This site asks a binder to deal with a lot of charge at once. On the target, a bacterial ABM domain-containing protein, glutamates and arginines crowd a helical surface beside an acidic loop and a strand, with a few nonpolar side chains among them. Covering such groups strips away their water, which costs energy unless the binder offers something in return. The binder here is a nanobody, numbered sequentially along its chain rather than by an antibody scheme. All structures and outcomes below are computed, so treat them as likely but untested.

Target sequence: MSVHVLIERRFKGSPYPEHLQAIANFRIRAMEQGGYIRGETFVSREDPREVLVLSVWSSAEQWEKWLACEERRKLEEEMAAYLDGDSRIRVLRMAADYVSEAYSAGAGGE

Starting nanobody: QVQLQESGGGLVQAGGSLRLSCAASGNISSISWMGWYRQAPGKEREFVAAIYSGGITSYADSVKGRFTISRDNAKNTVYLQMNSLKPEDTAVYYCASGFAKYWGQGTQVTVSS

A model of the two together, with the target as the first chain:
């Protein structure tokens, strides 16, 4: 099942175009790993230091493989100098997929 | 804002085991990623293992299957269980947080042949 991955980053100050380009470089490398479907980057209207990335992956396993990749780790290390605190990551599944699996599990033997 | 304290280093025979600990203090609410690096004499510091607050782990290829990183969120402590140790694992091991933004002082691990 596909997963949606939300990554929250808080910058020390409002990000310059090169910081947003560094996030785009993450996406380019992720697209080379397999399992990447799409992604978008958002900047909070209320606080431009807050940047969110939402990406969609074909499976949790494919996303976890990318998360563990040395290239990703090095990119995150470079980004850390500009951040106020660590990146936060949430791995999400679509509610429809959850409901579908729950019905399938309940249909088996009752 | 984050202080890291390593412990558990020492001398061990090849094939043996050792467990390192790293306790985090200070502004720990900002911590999601914690990891271990090591540096052997005359070599560059290299990544060993990392763990995220959600429990996802990653390992350098040279330690996969032998080392296990784990985390006790209640104690704000990360552990590195090192099994099947080799002389090549001899190094100063550093705890890191903030994707290598903050560093501990290091603990020596020596693996005798």

At the start, the nanobody's CDR1 hydrogen-bonds to target D86 and R88, CDR2 lies against L67, A68 and I89, and CDR3 rests on E76 and E77. From the framework, Y37 hydrogen-bonds to target E77 and F47 leans on R73. Each round is compared with the parent, meaning the best design so far.

## Round 1: F99->M

Binder F99, in CDR3, lies against target E76 and E77. The methionine variant is predicted to bind far less strongly than the parent and is dropped. It yields no reliable docked structure, so there are no new contacts to inspect. A flexible chain may be a poor substitute for a flat ring on this helix.

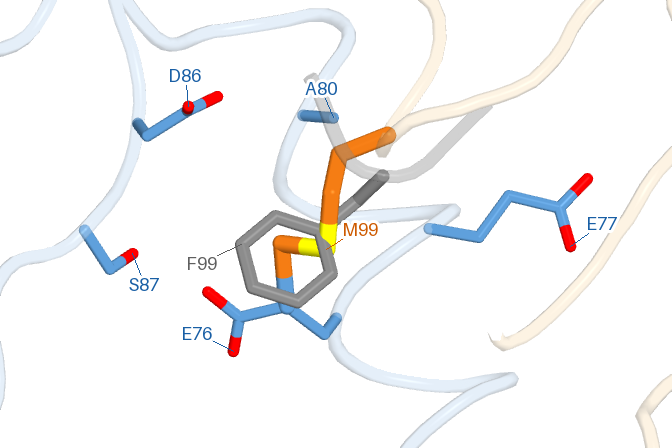
F99->M near target E76, E77 and D86, with the old side chain gray, the new one orange and target residues blue. Here and below, any dashes link polar atoms that lie close in one sampled model; the text goes by what most predictions agree on, which may be fewer bonds.

## Round 2: F99->Y

This swap adds a hydroxyl to the same ring over target E76 and E77. The binder ends up with better predicted binding, and Y99 is carried forward.

Tyrosine keeps both contacts, adds packing on target R73 and hydrogen-bonds to R72. A ring with a polar tip plausibly suits charged residues, covering their carbon stems while offering a partner to a charged end. Elsewhere, binder S32 and Y52 gain hydrogen bonds to the target backbone, while contacts with R88 and I89 are lost.

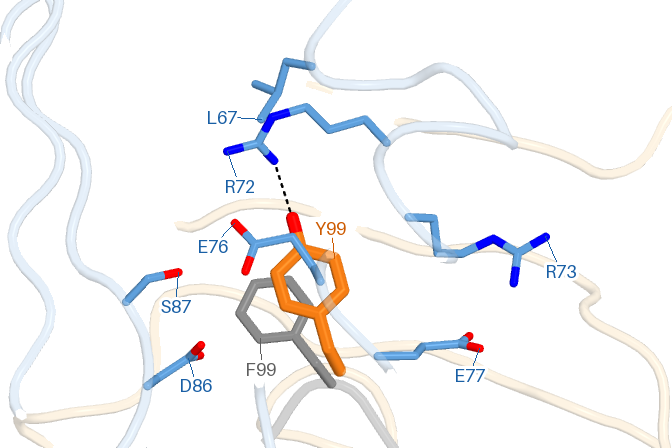
F99->Y among target R72, R73, E76 and E77.

## Round 3: S30->N + I56->V

In CDR1, S30 makes a backbone-to-backbone hydrogen bond with target D86. In CDR2, I56 sits against target E64 and L67. Together the swaps improve predicted binding, and both join the parent.

N30 only grazes D86, V56 touches what isoleucine did, and binder Y52 loses its hydrogen bond to the L67 backbone. These contacts don't explain the gain, and this round alone cannot assign it to either swap.

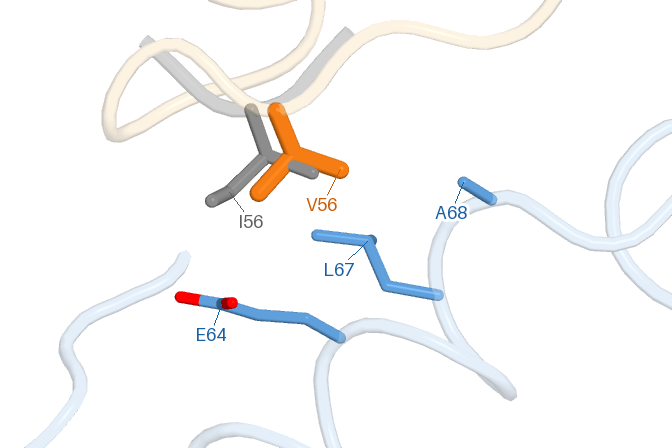
I56->V beside target E64, L67 and A68.

## Round 4: K101->Y

K101 in CDR3 hydrogen-bonds to the backbone of target L83, but also brings its positive charge near target K12. The variant is computed to bind much less strongly, so lysine stays.

Y101 removes the like-charge pairing, lies on target D84 and G85, and hydrogen-bonds to the G85 backbone. Binder V56 meanwhile loses L67. Despite the reasonable local contacts, a bulky, rigid ring may fit this loop poorly.

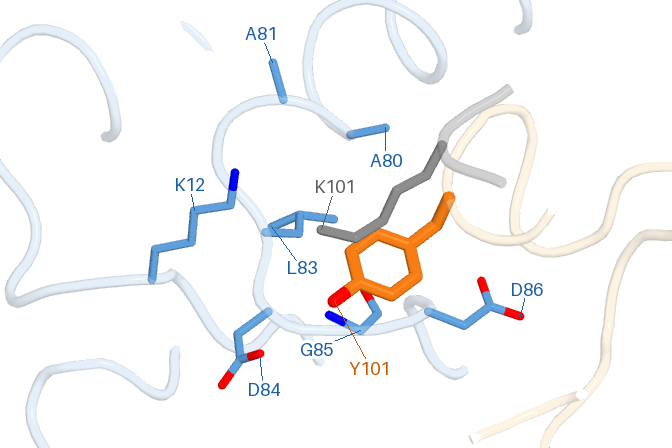
K101->Y near target K12, L83, D84 and G85.

## Round 5: Y102->R

Y102, in CDR3, has no lasting contact with the target. With arginine there, modelled binding ends up far worse, and the parent stands.

R102 makes no lasting contact either. Binder K101 trades its bond to L83 for a salt bridge with target E77, and S58 and Y99 gain hydrogen bonds. None of this accounts for the drop, though the tyrosine might help shape CDR3.

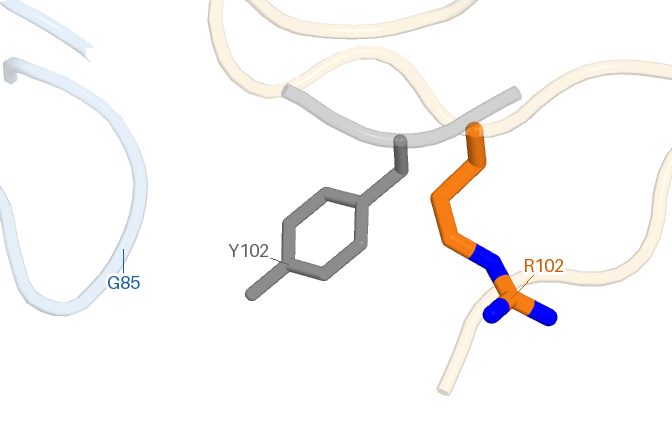
Y102->R near target G85.

## Round 6: Y52->V

Y52 in CDR2 now covers target L67 and A68, a nonpolar patch on the helix. Valine sharply weakens predicted binding and is discarded. No dependable pose emerges. Valine is hydrophobic, but probably too short to replace the ring's broad surface.

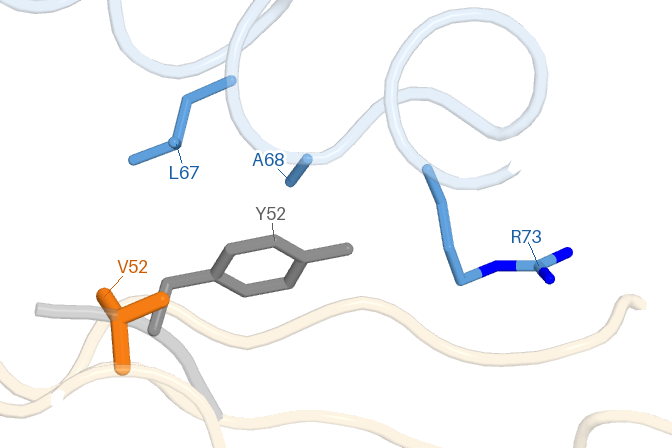
Y52->V, overlaid on the parent's pose, with target L67, A68 and R73.

## Round 7: N30->S

This restores the original serine where binder N30 just brushes target D86. The variant is expected to bind about as strongly as the parent, which keeps N30.

S30 makes equally little contact. Since undoing this half of round 3 costs nothing apparent, I56->V is the likely source of that gain.

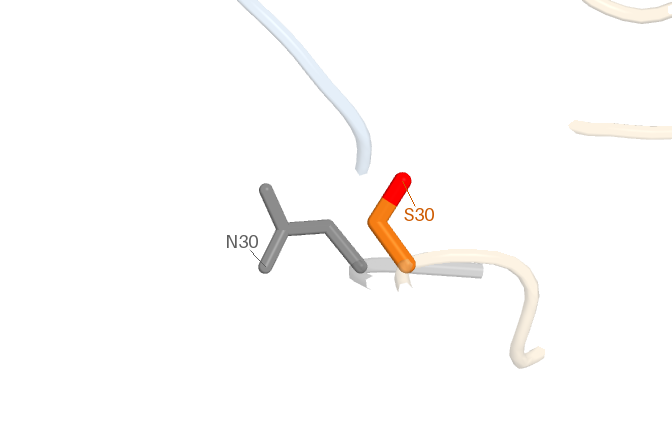
N30->S, with no target residue close enough to draw.

## Round 8: Y52->P

Proline replaces the binder ring that rests on target L67 and A68. Predicted binding comes out far worse, so Y52 remains. Again the complex cannot be placed with confidence. Proline has little reach and also restricts the backbone, either of which could disrupt CDR2's fit.

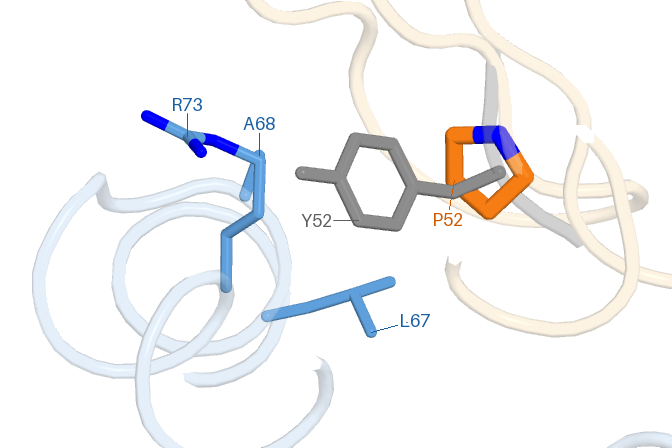
Y52->P, overlaid on the parent's pose, with target L67, A68 and R73.

## Round 9: W33->M

W33 in CDR1 uses its backbone to hydrogen-bond to target D86. Methionine improves computed binding and enters the parent.

M33 itself hardly touches D86, but binder N30 now packs against target R88, A100 against E77 and K101 against G85. The benefit looks indirect: a slimmer side chain may let CDR1 and CDR3 settle closer to the target.

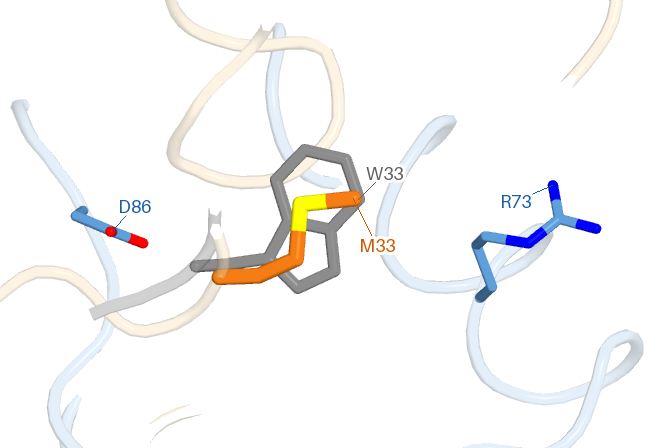
W33->M near target R73 and D86.

## Round 10: Y99->F + K101->S

Binder Y99 hydrogen-bonds to target R72 and covers R73, E76 and E77. K101 lies on target A80 and G85 and bonds to the L83 backbone, still close to K12. The double variant is predicted to bind less strongly and is set aside.

F99 loses the R72 bond and sits against E76, S87 and I89, while S101 scarcely reaches the target. Binder S32 also shifts its hydrogen bonds from D86 to the S87 and I89 backbone. Losing the hydroxyl probably hurts, given round 2, but the two effects cannot be separated here.

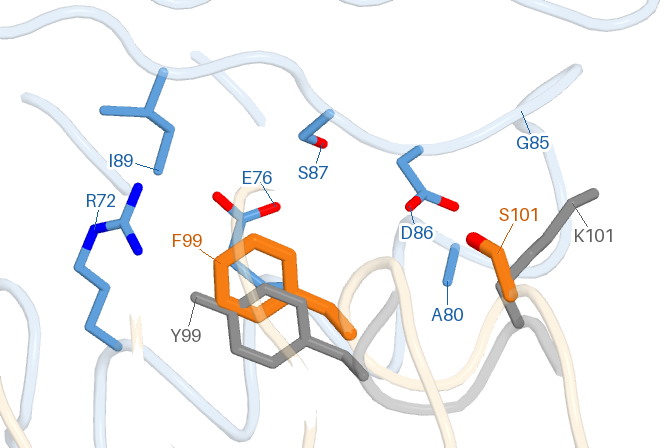
Y99->F + K101->S with target R72, E76, A80, G85, S87 and I89.

## Round 11: S32->Y + G98->R

S32 in CDR1 hydrogen-bonds to target D86 through both backbone and side chain. G98 in CDR3 lightly touches target A80 and D86. The binder ends up with much worse predicted binding, and neither swap is kept.

Y32 gives up the D86 bonds. R98 lies on G85 and D86 and bonds to the L83 and G85 backbone, but the packing gained in round 9 disappears. Two large side chains may crowd this loop, though either could be responsible.

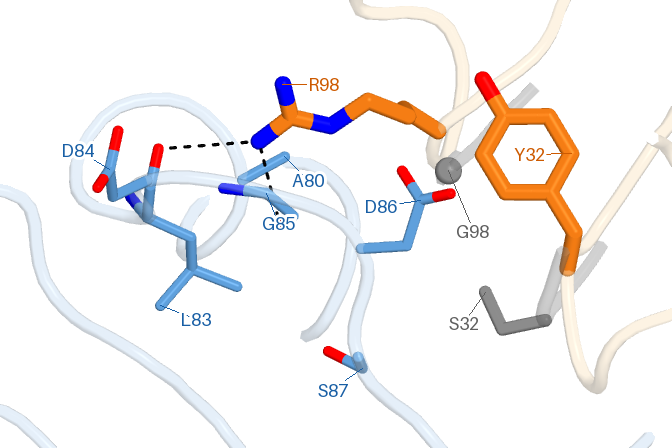
S32->Y + G98->R around target L83, G85 and D86.

## Round 12: Y52->E

This puts a negative charge where binder Y52 covers target L67 and A68. It greatly weakens modelled binding, and the parent is unchanged.

E52 touches only L67, the nanobody shifts, and binder Y37 and K101 lose packing on target E77 and G85. A carboxylate is probably costly to bury against a nonpolar patch.

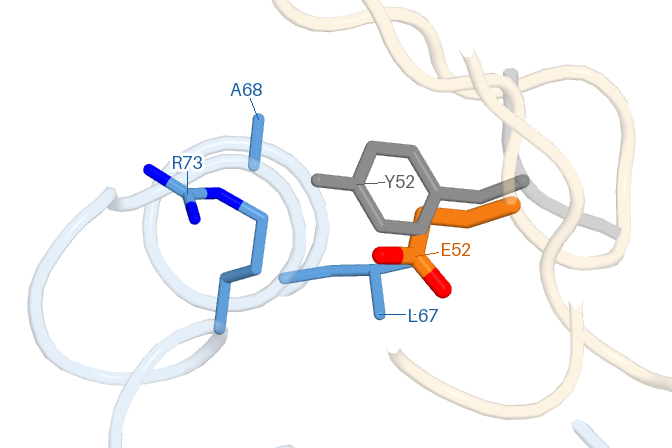
Y52->E beside target L67, A68 and R73.

## Round 13: S53->N

S53 in CDR2 makes only glancing contact with target L67 and I89. The variant's predicted binding matches the parent's fairly closely, so serine stays. N53 is just as peripheral, suggesting that either small polar residue will do.

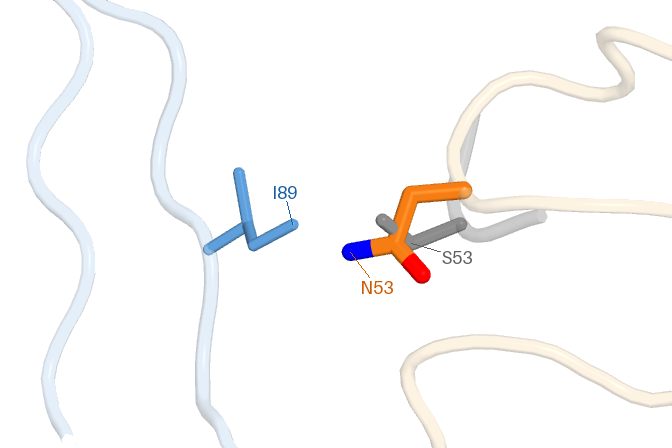
S53->N near target I89.

## Round 14: K101->Q

Glutamine removes the charge from the binder residue that lies on target A80 and G85, bonds to L83 and approaches K12. Computed binding ends up about as good as before, and K101 is retained.

Q101 keeps the packing and hydrogen-bonds to the G85 backbone instead. Neither the charge nor its repulsion from K12 seems decisive. Tyrosine also bonds to G85, so the difference from round 4 probably lies in glutamine's slender, flexible shape.

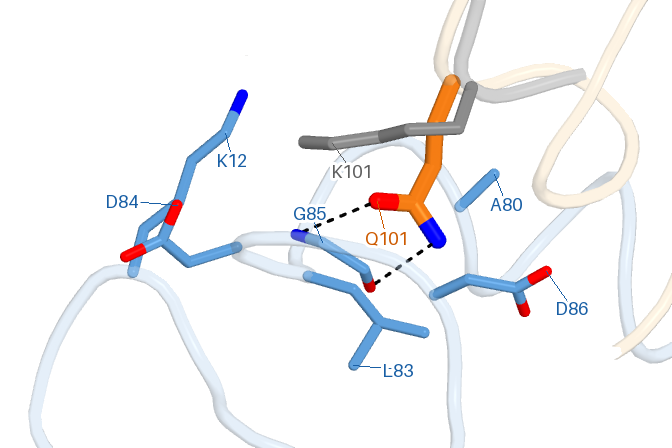
K101->Q near target K12, A80, L83 and G85.

## Round 15: Y52->I

Isoleucine offers a branched nonpolar chain in place of the binder ring on target L67 and A68. It weakens predicted binding and is not adopted.

I52 holds L67 but loses A68. Binder S32, S53 and S58 gain contacts, while Y99 loses its bond to target R72. The drop is milder than with valine, proline or glutamate, which fits a need for a large, mostly nonpolar surface.

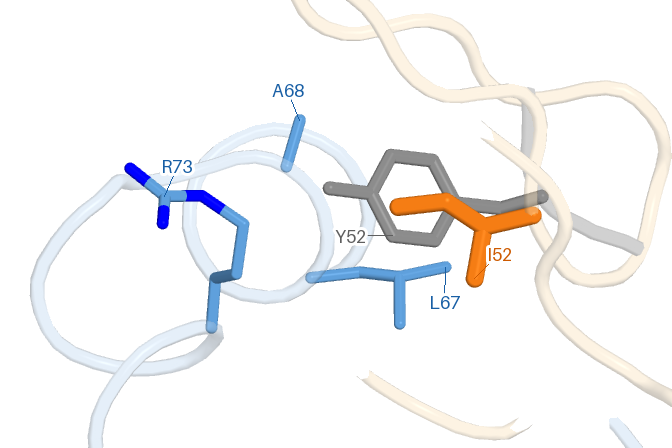
Y52->I beside target L67, A68 and R73.

## Round 16: S32->N

Binder S32 holds target D86 by backbone and side-chain hydrogen bonds. The asparagine variant is expected to bind about as strongly, so the parent keeps serine.

N32 retains the backbone bond, loses the side-chain one and packs against target I89, while binder M33 gains a backbone bond to D86. These changes may simply offset each other.

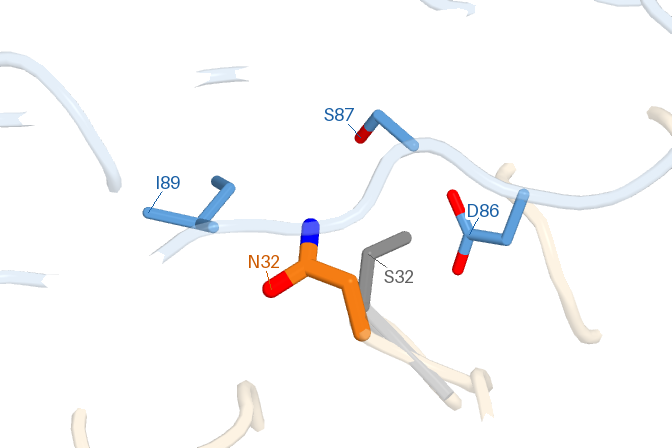
S32->N with target D86, S87 and I89.

## What the predictions favor

The best design is the round 9 variant, carrying S30->N + W33->M + I56->V + F99->Y. It has a confidently modelled interface and is predicted to bind far better than the starting nanobody.

Final sequence: QVQLQESGGGLVQAGGSLRLSCAASGNISNISMMGWYRQAPGKEREFVAAIYSGGVTSYADSVKGRFTISRDNAKNTVYLQMNSLKPEDTAVYYCASGYAKYWGQGTQVTVSS

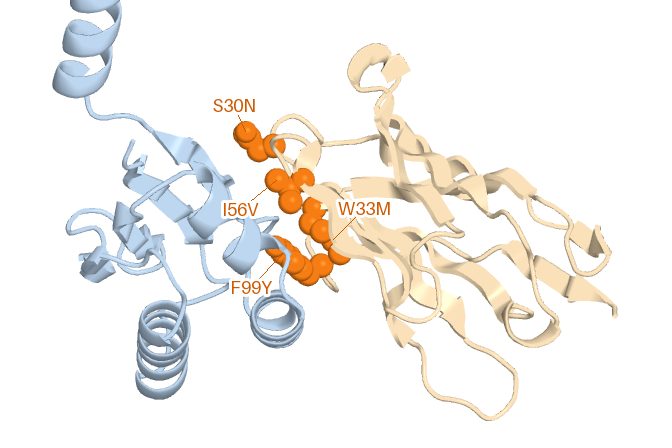
The whole final complex, with the target pale blue, the binder pale orange and side chains that differ from the start as orange spheres.

The predictions favor two binder tyrosines as anchors. Y52 spreads over target L67 and A68, while Y99 covers R73, E76 and E77 and hydrogen-bonds to R72. Framework Y37 and F47 support them on target E77 and R73, and V56, apparently preferable to isoleucine, sits against E64.

Along the target's L83 to D86 loop, modest side chains and hydrogen bonds are favored: serine or asparagine at binder position 32, methionine over tryptophan at 33, and lysine or glutamine at 101. Positions 30 and 53 accept either serine or asparagine.

The predictions argue against smaller or acidic residues at 52, methionine at 99, tyrosine at 101, arginine at 102, and bulky residues at 32 and 98 together. For all its charge, this site seems to want well-fitted rings and hydrogen bonds more than added charges.